# Mutating a minibinder against an AsnC/Lrp ligand binding domain

A lone phenylalanine stands out in the target site, on a strand rich in serine and threonine near a helix. The target is a transcription regulator AsnC/Lrp ligand binding domain-containing protein, and the minibinder has 63 residues. All structures and binding effects described here are computed, not measured in a laboratory.

Target: MREKILAVIEKNSRIDIKDLAVLLGESEVAVANEIAEMEKEHIICGYHTLINWDNTSDEKVMALIEVKVTPQRGMGFDKIAERIYQYSEVEAVYLMSGAYDFTVFIEGKTMKQVALFVSNKLSPMDSVLSTATHFVLKKYKDHGTILADTVQDERMLITP

Starting binder: SAEEKERALKSALVKYLGFTEEEAEAFAEHIKKTFGPNAKDVDYQPLEENGVVTLTFTREERQ

Predicted complex (target, then binder):
């Protein structure tokens, strides 16, 4: 049951419990209890709204930052990542295979704010050897959702 | 040269990132002071792509 619940709510987190129970052939109580258990176990870690800020009057700027670090005695990758994700501007931190150690996504109101965050907070960290800031110019698809406005009248996605 | 790179950085900050001339100057000074003994190895490479820049700050690896 857990896998089927997760498969549905990953794509539609606003689904009514009643509709989800019908879809799965389960009782509403059983589905609600299972969801509550998965939340307690941190299998479901939270809920996030995908917003296309380009369709609003508000400005939002995101940047992808490649970070190289030198782990030091008493401070490995997990500790370094922890120091990075404490900043509210940081939207994601991933430990990477390849040429750099972390991918960090940050958000700001302007490109200047992003540049200042990197120079004032991220780059000065003792364990940080280099940063390279790449501004996101446009989001076409994010977490499986198409954000592009040029797509013709898309039908409402059918919830599984 | 270091002077040419610094001038290019400040120009890019003003042109692409919304800095004033004064803010760009303060930014460049902040970078020099922030990296301290490793300041000689910090590369300020603004690379222009699609009307914006990529900012790179690299310090020499400590021994």
């Amino acid at each position: 049951m857990r896998e089927k619940i997760l498969a549905v709510i990953e794509k539609n987190s606003r689904i009514d419990i009643k509709d989800l129970a019908v879809l799965l052939g389960e009782s509403e109580v059983a589905v609600a209890n299972e969801i509550a258990e998965m939340e307690k176990e941190h299998i479901i870690c939270g809920y996030h709204t995908l917003i296309n800020w380009d369709n609003t009057s508000d400005e939002k700027v995101m940047a992808l930052i490649e970070v190289k670090v030198t782990p030091q005695r008493g401070m490995g990758f997990d500790k370094i990542a922890e120091r990075i994700y404490q900043y509210s501007e940081v939207e994601a931190v991933y430990l990477m295979s390849g040429a750099y150690d972390f991918t960090v996504f940050i958000e700001g109101k302007t490109m200047k704010q992003v540049a200042l965050f990197v120079s004032n907070k991220l780059s000065p960290m003792d364990s940080v050897l280099s940063t390279a800031t790449h501004f996101v110019l446009k989001k076409y698809k994010d977490h499986g959702t198409i954000l592009a406005d040029t797509v013709q009248d898309e039908r409402m996605l059918i919830t599984p | 040269s270091a002077e040419e790179k610094e001038r290019a950085l400040k120009s890019a900050l003003v042109k692409y990132l919304g800095f004033t001339e004064e803010e760009a100057e303060a930014f460049a000074e902040h970078i020099k002071k922030t990296f301290g003994p490793n300041a000689k190895d910090v590369d300020y490479q603004p690379l222009e792509e699609n009307g914006v820049v990529t900012l790179t700050f690299t310090r020499e690896e400590r021994q």

Each design mutates the reference, meaning the best design so far, and is compared with it. Mutations are always in the binder.

## Design 1: F19R, F35L, T58K, R59Q

What follows from replacing phenylalanines in a loop and helix 2 while shifting a positive charge onto strand 2?

Result: This design is a poorer predicted binder. Neither it nor the starting binder is placed reliably on the target, so contacts cannot explain the difference. The starting binder remains the reference.

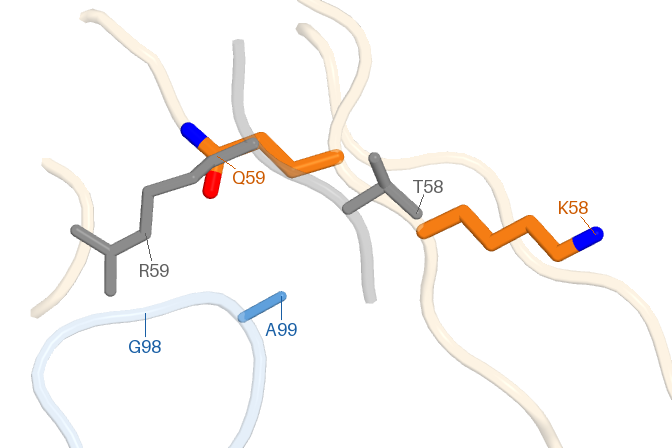
R59Q and T58K near target G98 and A99, with the old binder laid onto the new pose, old side chains in gray, new ones in orange and target residues in blue. These views use one predicted model apiece and draw its polar contacts as dashes; a bond that most other predictions lack is treated as absent in the text.

## Design 2: N50E, R62M

Does an acid in strand 2, with methionine near the C-terminus, matter?

Result: Predicted binding is about the same. The binder's position is still uncertain, and neither mutation is kept.

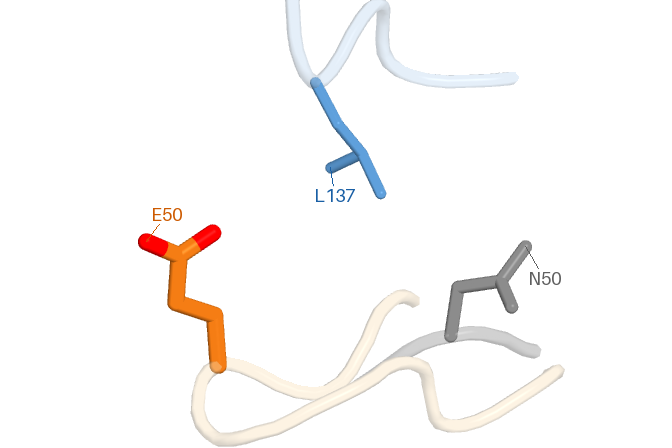
N50E near target L137, with the old binder laid onto the new pose.

## Design 3: K40M, V53P

How do methionine in strand 1 and proline in strand 2 fare?

Result: The pair is predicted to boost binding, and this design becomes the reference. The binder now takes a defined position, where P53 grazes target T133 and F135 and M40 makes no lasting contact. Proline may restrict the strand to a suitable shape, but neither mutation is tested alone.

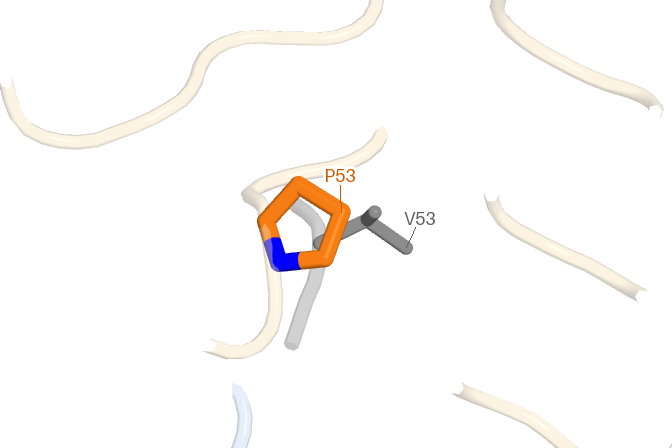
V53P, with no target residue close enough to draw.

## Design 4: F19Y, F57Q

What happens when phenylalanines in a loop and strand 2 give way to more polar residues?

Result: The design is expected to be a much weaker binder and is discarded. In the reference, F19 rests against target K112, A115 and L116, while F57 covers target V118 and pairs its backbone with T131. The mutant has no reliable placement. Burying polar groups at these positions is probably costly, though the share of each is unknown.

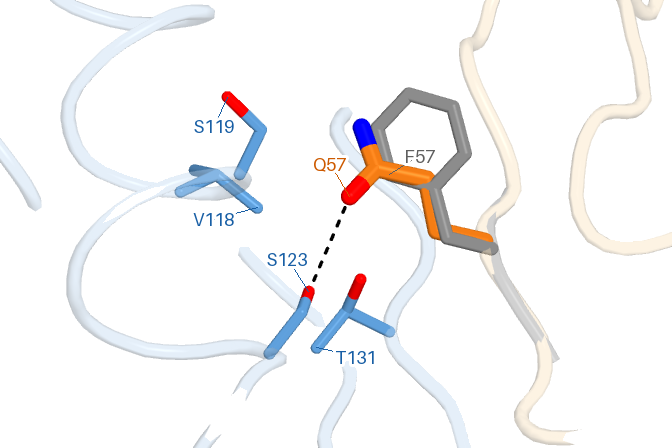
F57Q with target V118, S119, S123 and T131.

## Design 5: E49G, N50S

What do smaller residues do at the entry to strand 2?

Result: The mutations are computed to be favorable and carry forward. Position 49 stays free of the target, and S50 only brushes target L137, where N50 has no lasting contact. So little contact does not explain the gain; glycine may ease the turn.

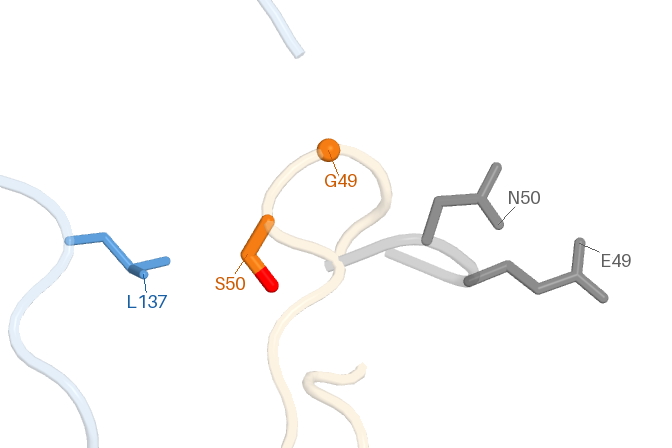
N50S and E49G near target L137, with the old binder laid onto the new pose.

## Design 6: H30V, T34N

How does binding respond to valine and asparagine in helix 2?

Result: This is a better predicted binder and the new reference. V30 still lies against target S119 but lacks the histidine's hydrogen bond to its backbone. Whereas T34 grazes target P124, N34 meets target S123 and hydrogen-bonds to it. Binder F57 also settles against target V118. The new bond plausibly helps, although the mutations are not separated.

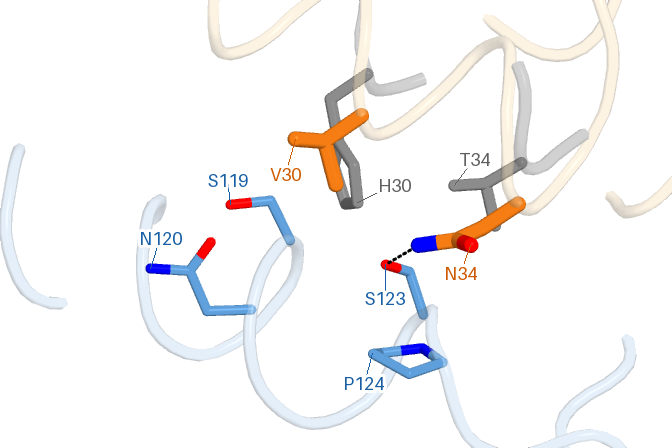
H30V and T34N with target S119, N120, S123 and P124.

## Design 7: L17W, G18E

What comes of enlarging two residues in the loop after helix 1?

Result: The pair is predicted to diminish binding and is dropped. W17 retains the leucine's contacts with target M111, K112 and F135 and also reaches A115 and T133. E18 brushes target T110 as well as K112. The added contacts do not account for the loss; tryptophan may crowd the loop, or the loop may need glycine's flexibility.

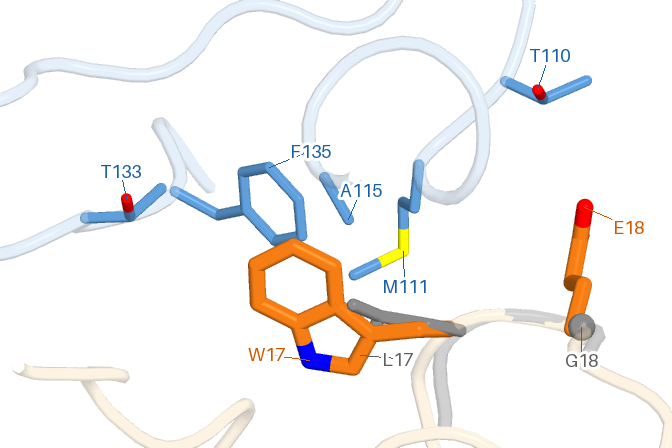
L17W and G18E with target T110, M111, A115, T133 and F135.

## Design 8: L17D, F27Y, F35Y, V52L

How do a loop aspartate, two helix 2 tyrosines and a strand 2 leucine combine?

Result: They are computed to be strongly unfavorable, so the reference stands. D17 stays beside target M111 but loses the leucine's contact with target F135. Y27 adds a hydrogen bond to the backbone of target A115, while Y35 and L52 keep their predecessors' partners. A charge in a hydrophobic patch is a likely cause, though it is not isolated.

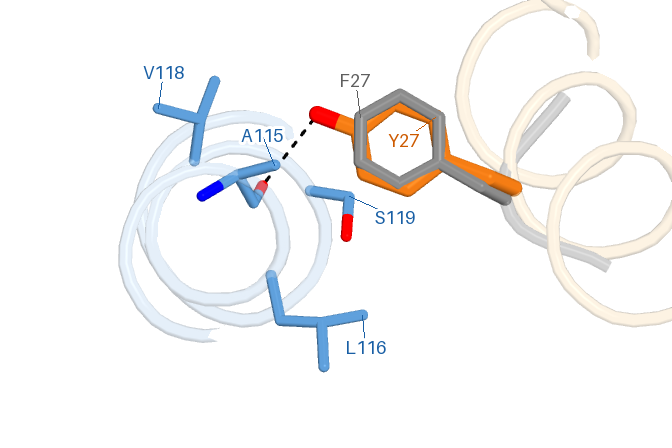
F27Y with target A115, L116, V118 and S119.

## Design 9: S1G, E48D

Does trimming the first residue and a loop acid make a difference?

Result: Expected binding is essentially unchanged. Position 1 remains off the interface, and D48 gains contact with target L137 without evident benefit. Neither mutation is retained.

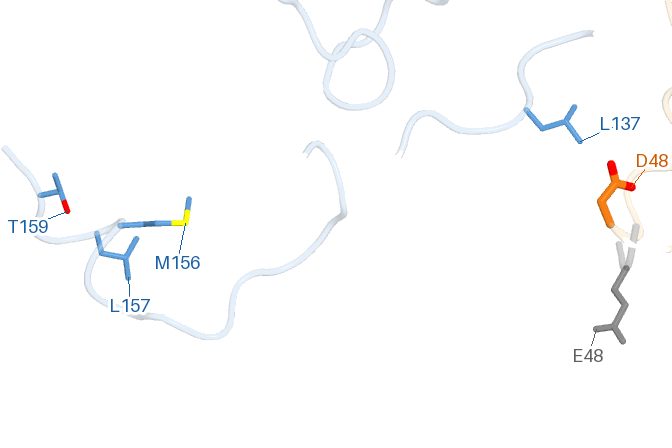
E48D with target L137, M156, L157 and T159.

## Design 10: L47V, S50E

What about valine in strand 1 with glutamate in strand 2?

Result: The pair is computed to be neutral, and the reference stays. Both positions go from grazing target L137 to resting against it, which suggests that extra contact there is worth little.

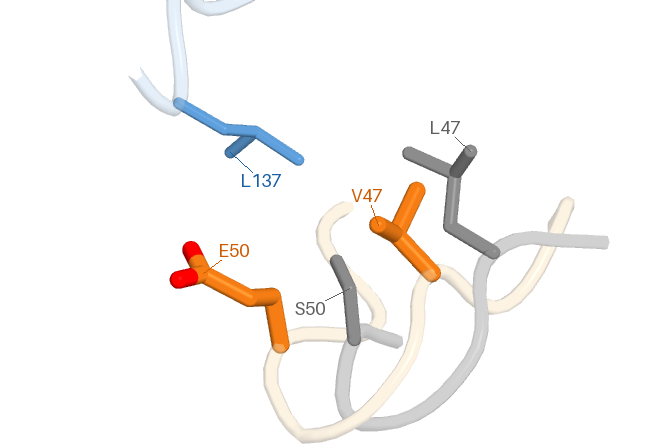
L47V and S50E with target L137.

## Design 11: I31N, Q45Y, P53N, R59Y

What is the effect of asparagines in helix 2 and strand 2, plus tyrosines in strand 1 and the C-terminal loop?

Result: This is a far poorer predicted binder and is set aside. In the reference, I31 lies against target S119, and R59 hydrogen-bonds to the backbone of target S123, M125, V128 and L129. Binder P53 makes only light contact and Q45 nothing lasting. The mutant cannot be placed reliably. Tyrosine cannot reproduce arginine's fan of hydrogen-bond donors, a plausible cause alongside the lost isoleucine and proline.

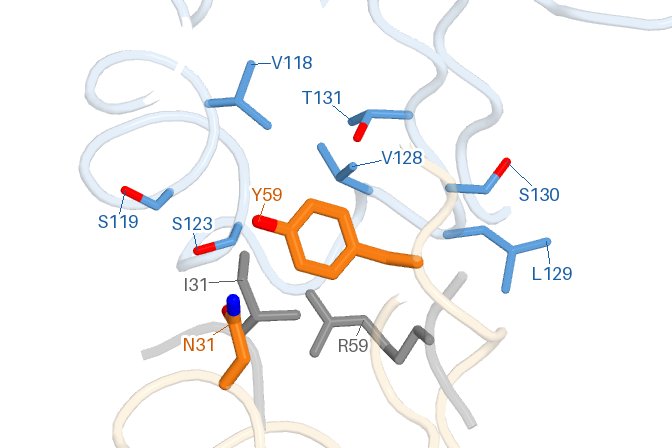
R59Y and I31N with target V118, S119, S123 and V128 to T131, with the variant laid onto the earlier design's pose.

## Design 12: L47V, E48D

What happens when two neighbors at the end of strand 1 are shortened together?

Result: The design is a comparable predicted binder and is not adopted. A light contact with target L137 passes from position 47 to 48, and binder R59 gains contact with target D126.

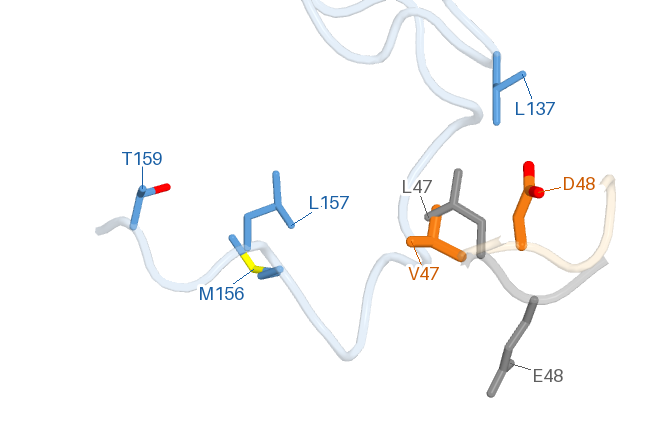
E48D and L47V with target L137, M156, L157 and T159.

## Design 13: S11E, V30N, M40P, S50N

How does the binder take one mutation in each helix and each strand?

Result: The set is predicted to diminish binding sharply and is rejected. N30 gives up the valine's contact with target S119 and only skims N120. Nearby, binder I31 leaves target S119 and binder N34 loses target S123. Gains elsewhere, including N50 against target L137, do not compensate. Helix 2 appears to shift, though E11 and P40, both off the interface, could also disturb the fold.

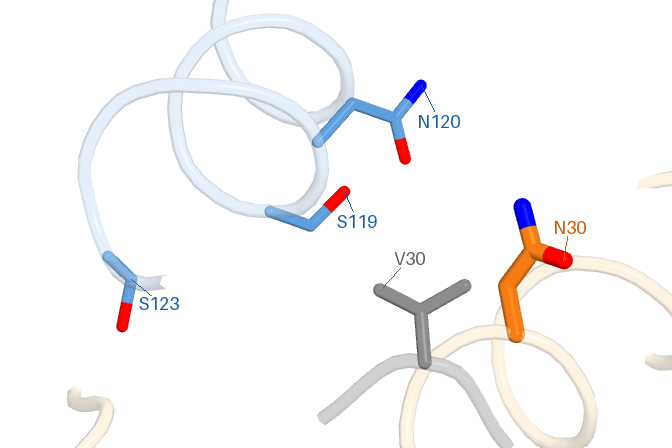
V30N with target S119, N120 and S123.

## Design 14: Q45S, P46N, S50E, G51A

What follows from mutating both strands near their connecting loop?

Result: The design is expected to be a stronger binder and becomes the reference. None of the new residues holds a contact with the target. Binder L17 and T54 even lose hydrogen bonds to target K112 and H134, and binder V52 leaves target M111, while binder R59 gains target D126. The contacts do not explain the gain, which may arise within the binder's fold.

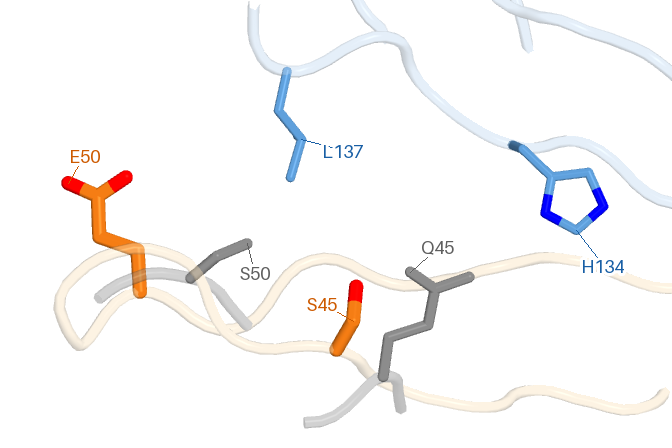
S50E and Q45S with target H134 and L137.

## Design 15: E23D, F27S, V30L, N34S

What does reshaping one face of helix 2 do?

Result: It is computed to be highly unfavorable, leaving the reference in place. F27 spans target A115, L116 and S119, whereas S27 only hydrogen-bonds to S119. L30 moves from target S119 to N120, and S34 lacks the hydrogen bond to target S123. D23 preserves the salt bridge with target K112. The missing ring probably matters, but its share is unknown.

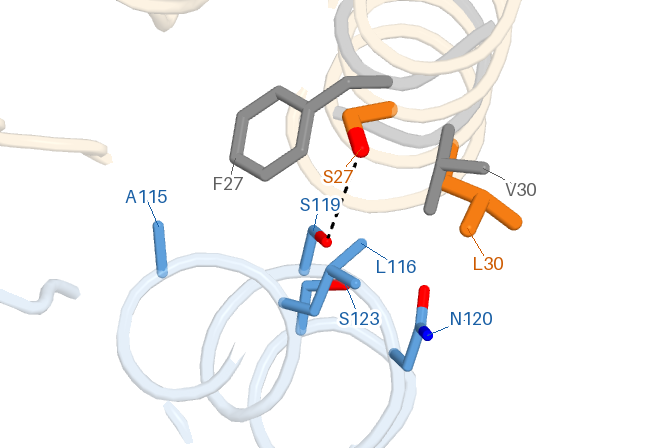
F27S and V30L with target A115, L116, S119, N120 and S123.

## Design 16: N34D, Y44E

How do new acids in helix 2 and strand 1 fare?

Result: The design is expected to be a weaker binder and is not kept. D34 hydrogen-bonds to target S123 as N34 does, and position 44 stays off the interface, so contacts offer no explanation. Partly burying a charge, or removing a tyrosine that supports the fold, may be responsible.

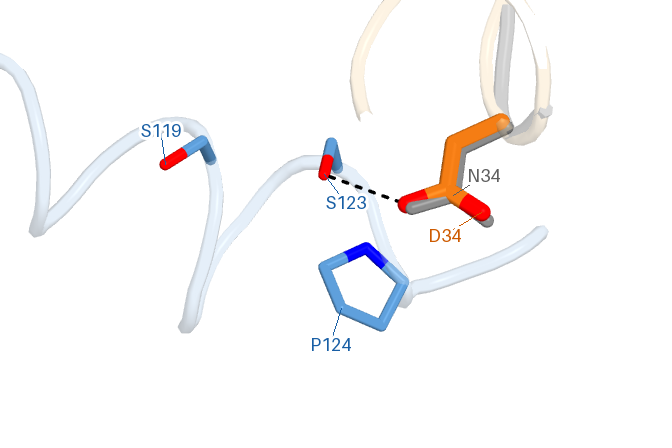
N34D with target S119, S123 and P124.

## The final design

Design 14 is the best overall and a far better predicted binder than the start. It carries H30V, T34N, K40M, Q45S, P46N, E49G, N50E, G51A and V53P.

Final binder: SAEEKERALKSALVKYLGFTEEEAEAFAEVIKKNFGPNAMDVDYSNLEGEAVPTLTFTREERQ

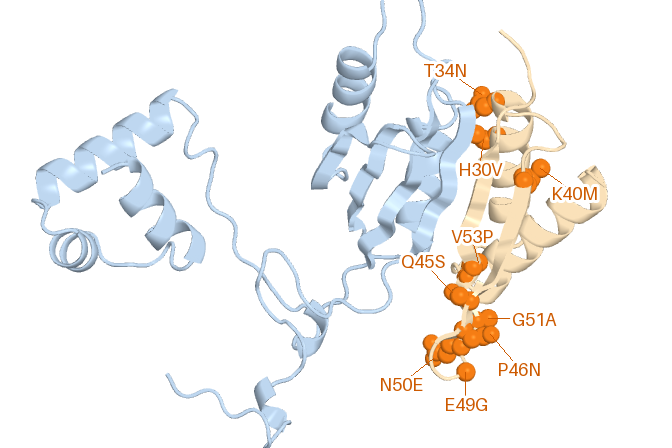
The whole final complex, with the target in pale blue, the binder in pale orange and side chains that differ from the start as orange spheres.

## What this target wants

The predictions favor a binder that pairs with the target's strand and covers its helix. The backbones of binder L55, F57 and R59 bond to target T133, T131 and L129. Arginine suits position 59, where it also reaches the backbone of target S123, M125 and V128.

Hydrophobic side chains supply much of the modelled interface: leucine at 17 against target M111 and F135, valine at 52 against F135 and L137, and phenylalanines at 19, 27 and 57 along the target helix. In binder helix 2, the predictions favor aliphatic residues at 30 and 31 over target S119, and a neutral amide at 34 that joins F35 at target S123. An acid at 23 complements target K112.

The predictions disfavor designs that put polar residues at 17, 19, 27, 30, 31 or 57, enlarge 17 and 18, or replace R59, although each warning comes from combined mutations. Extra contact with target L137 brings no evident predicted gain, whereas changes around the loop between the binder's strands can help with hardly any target contact.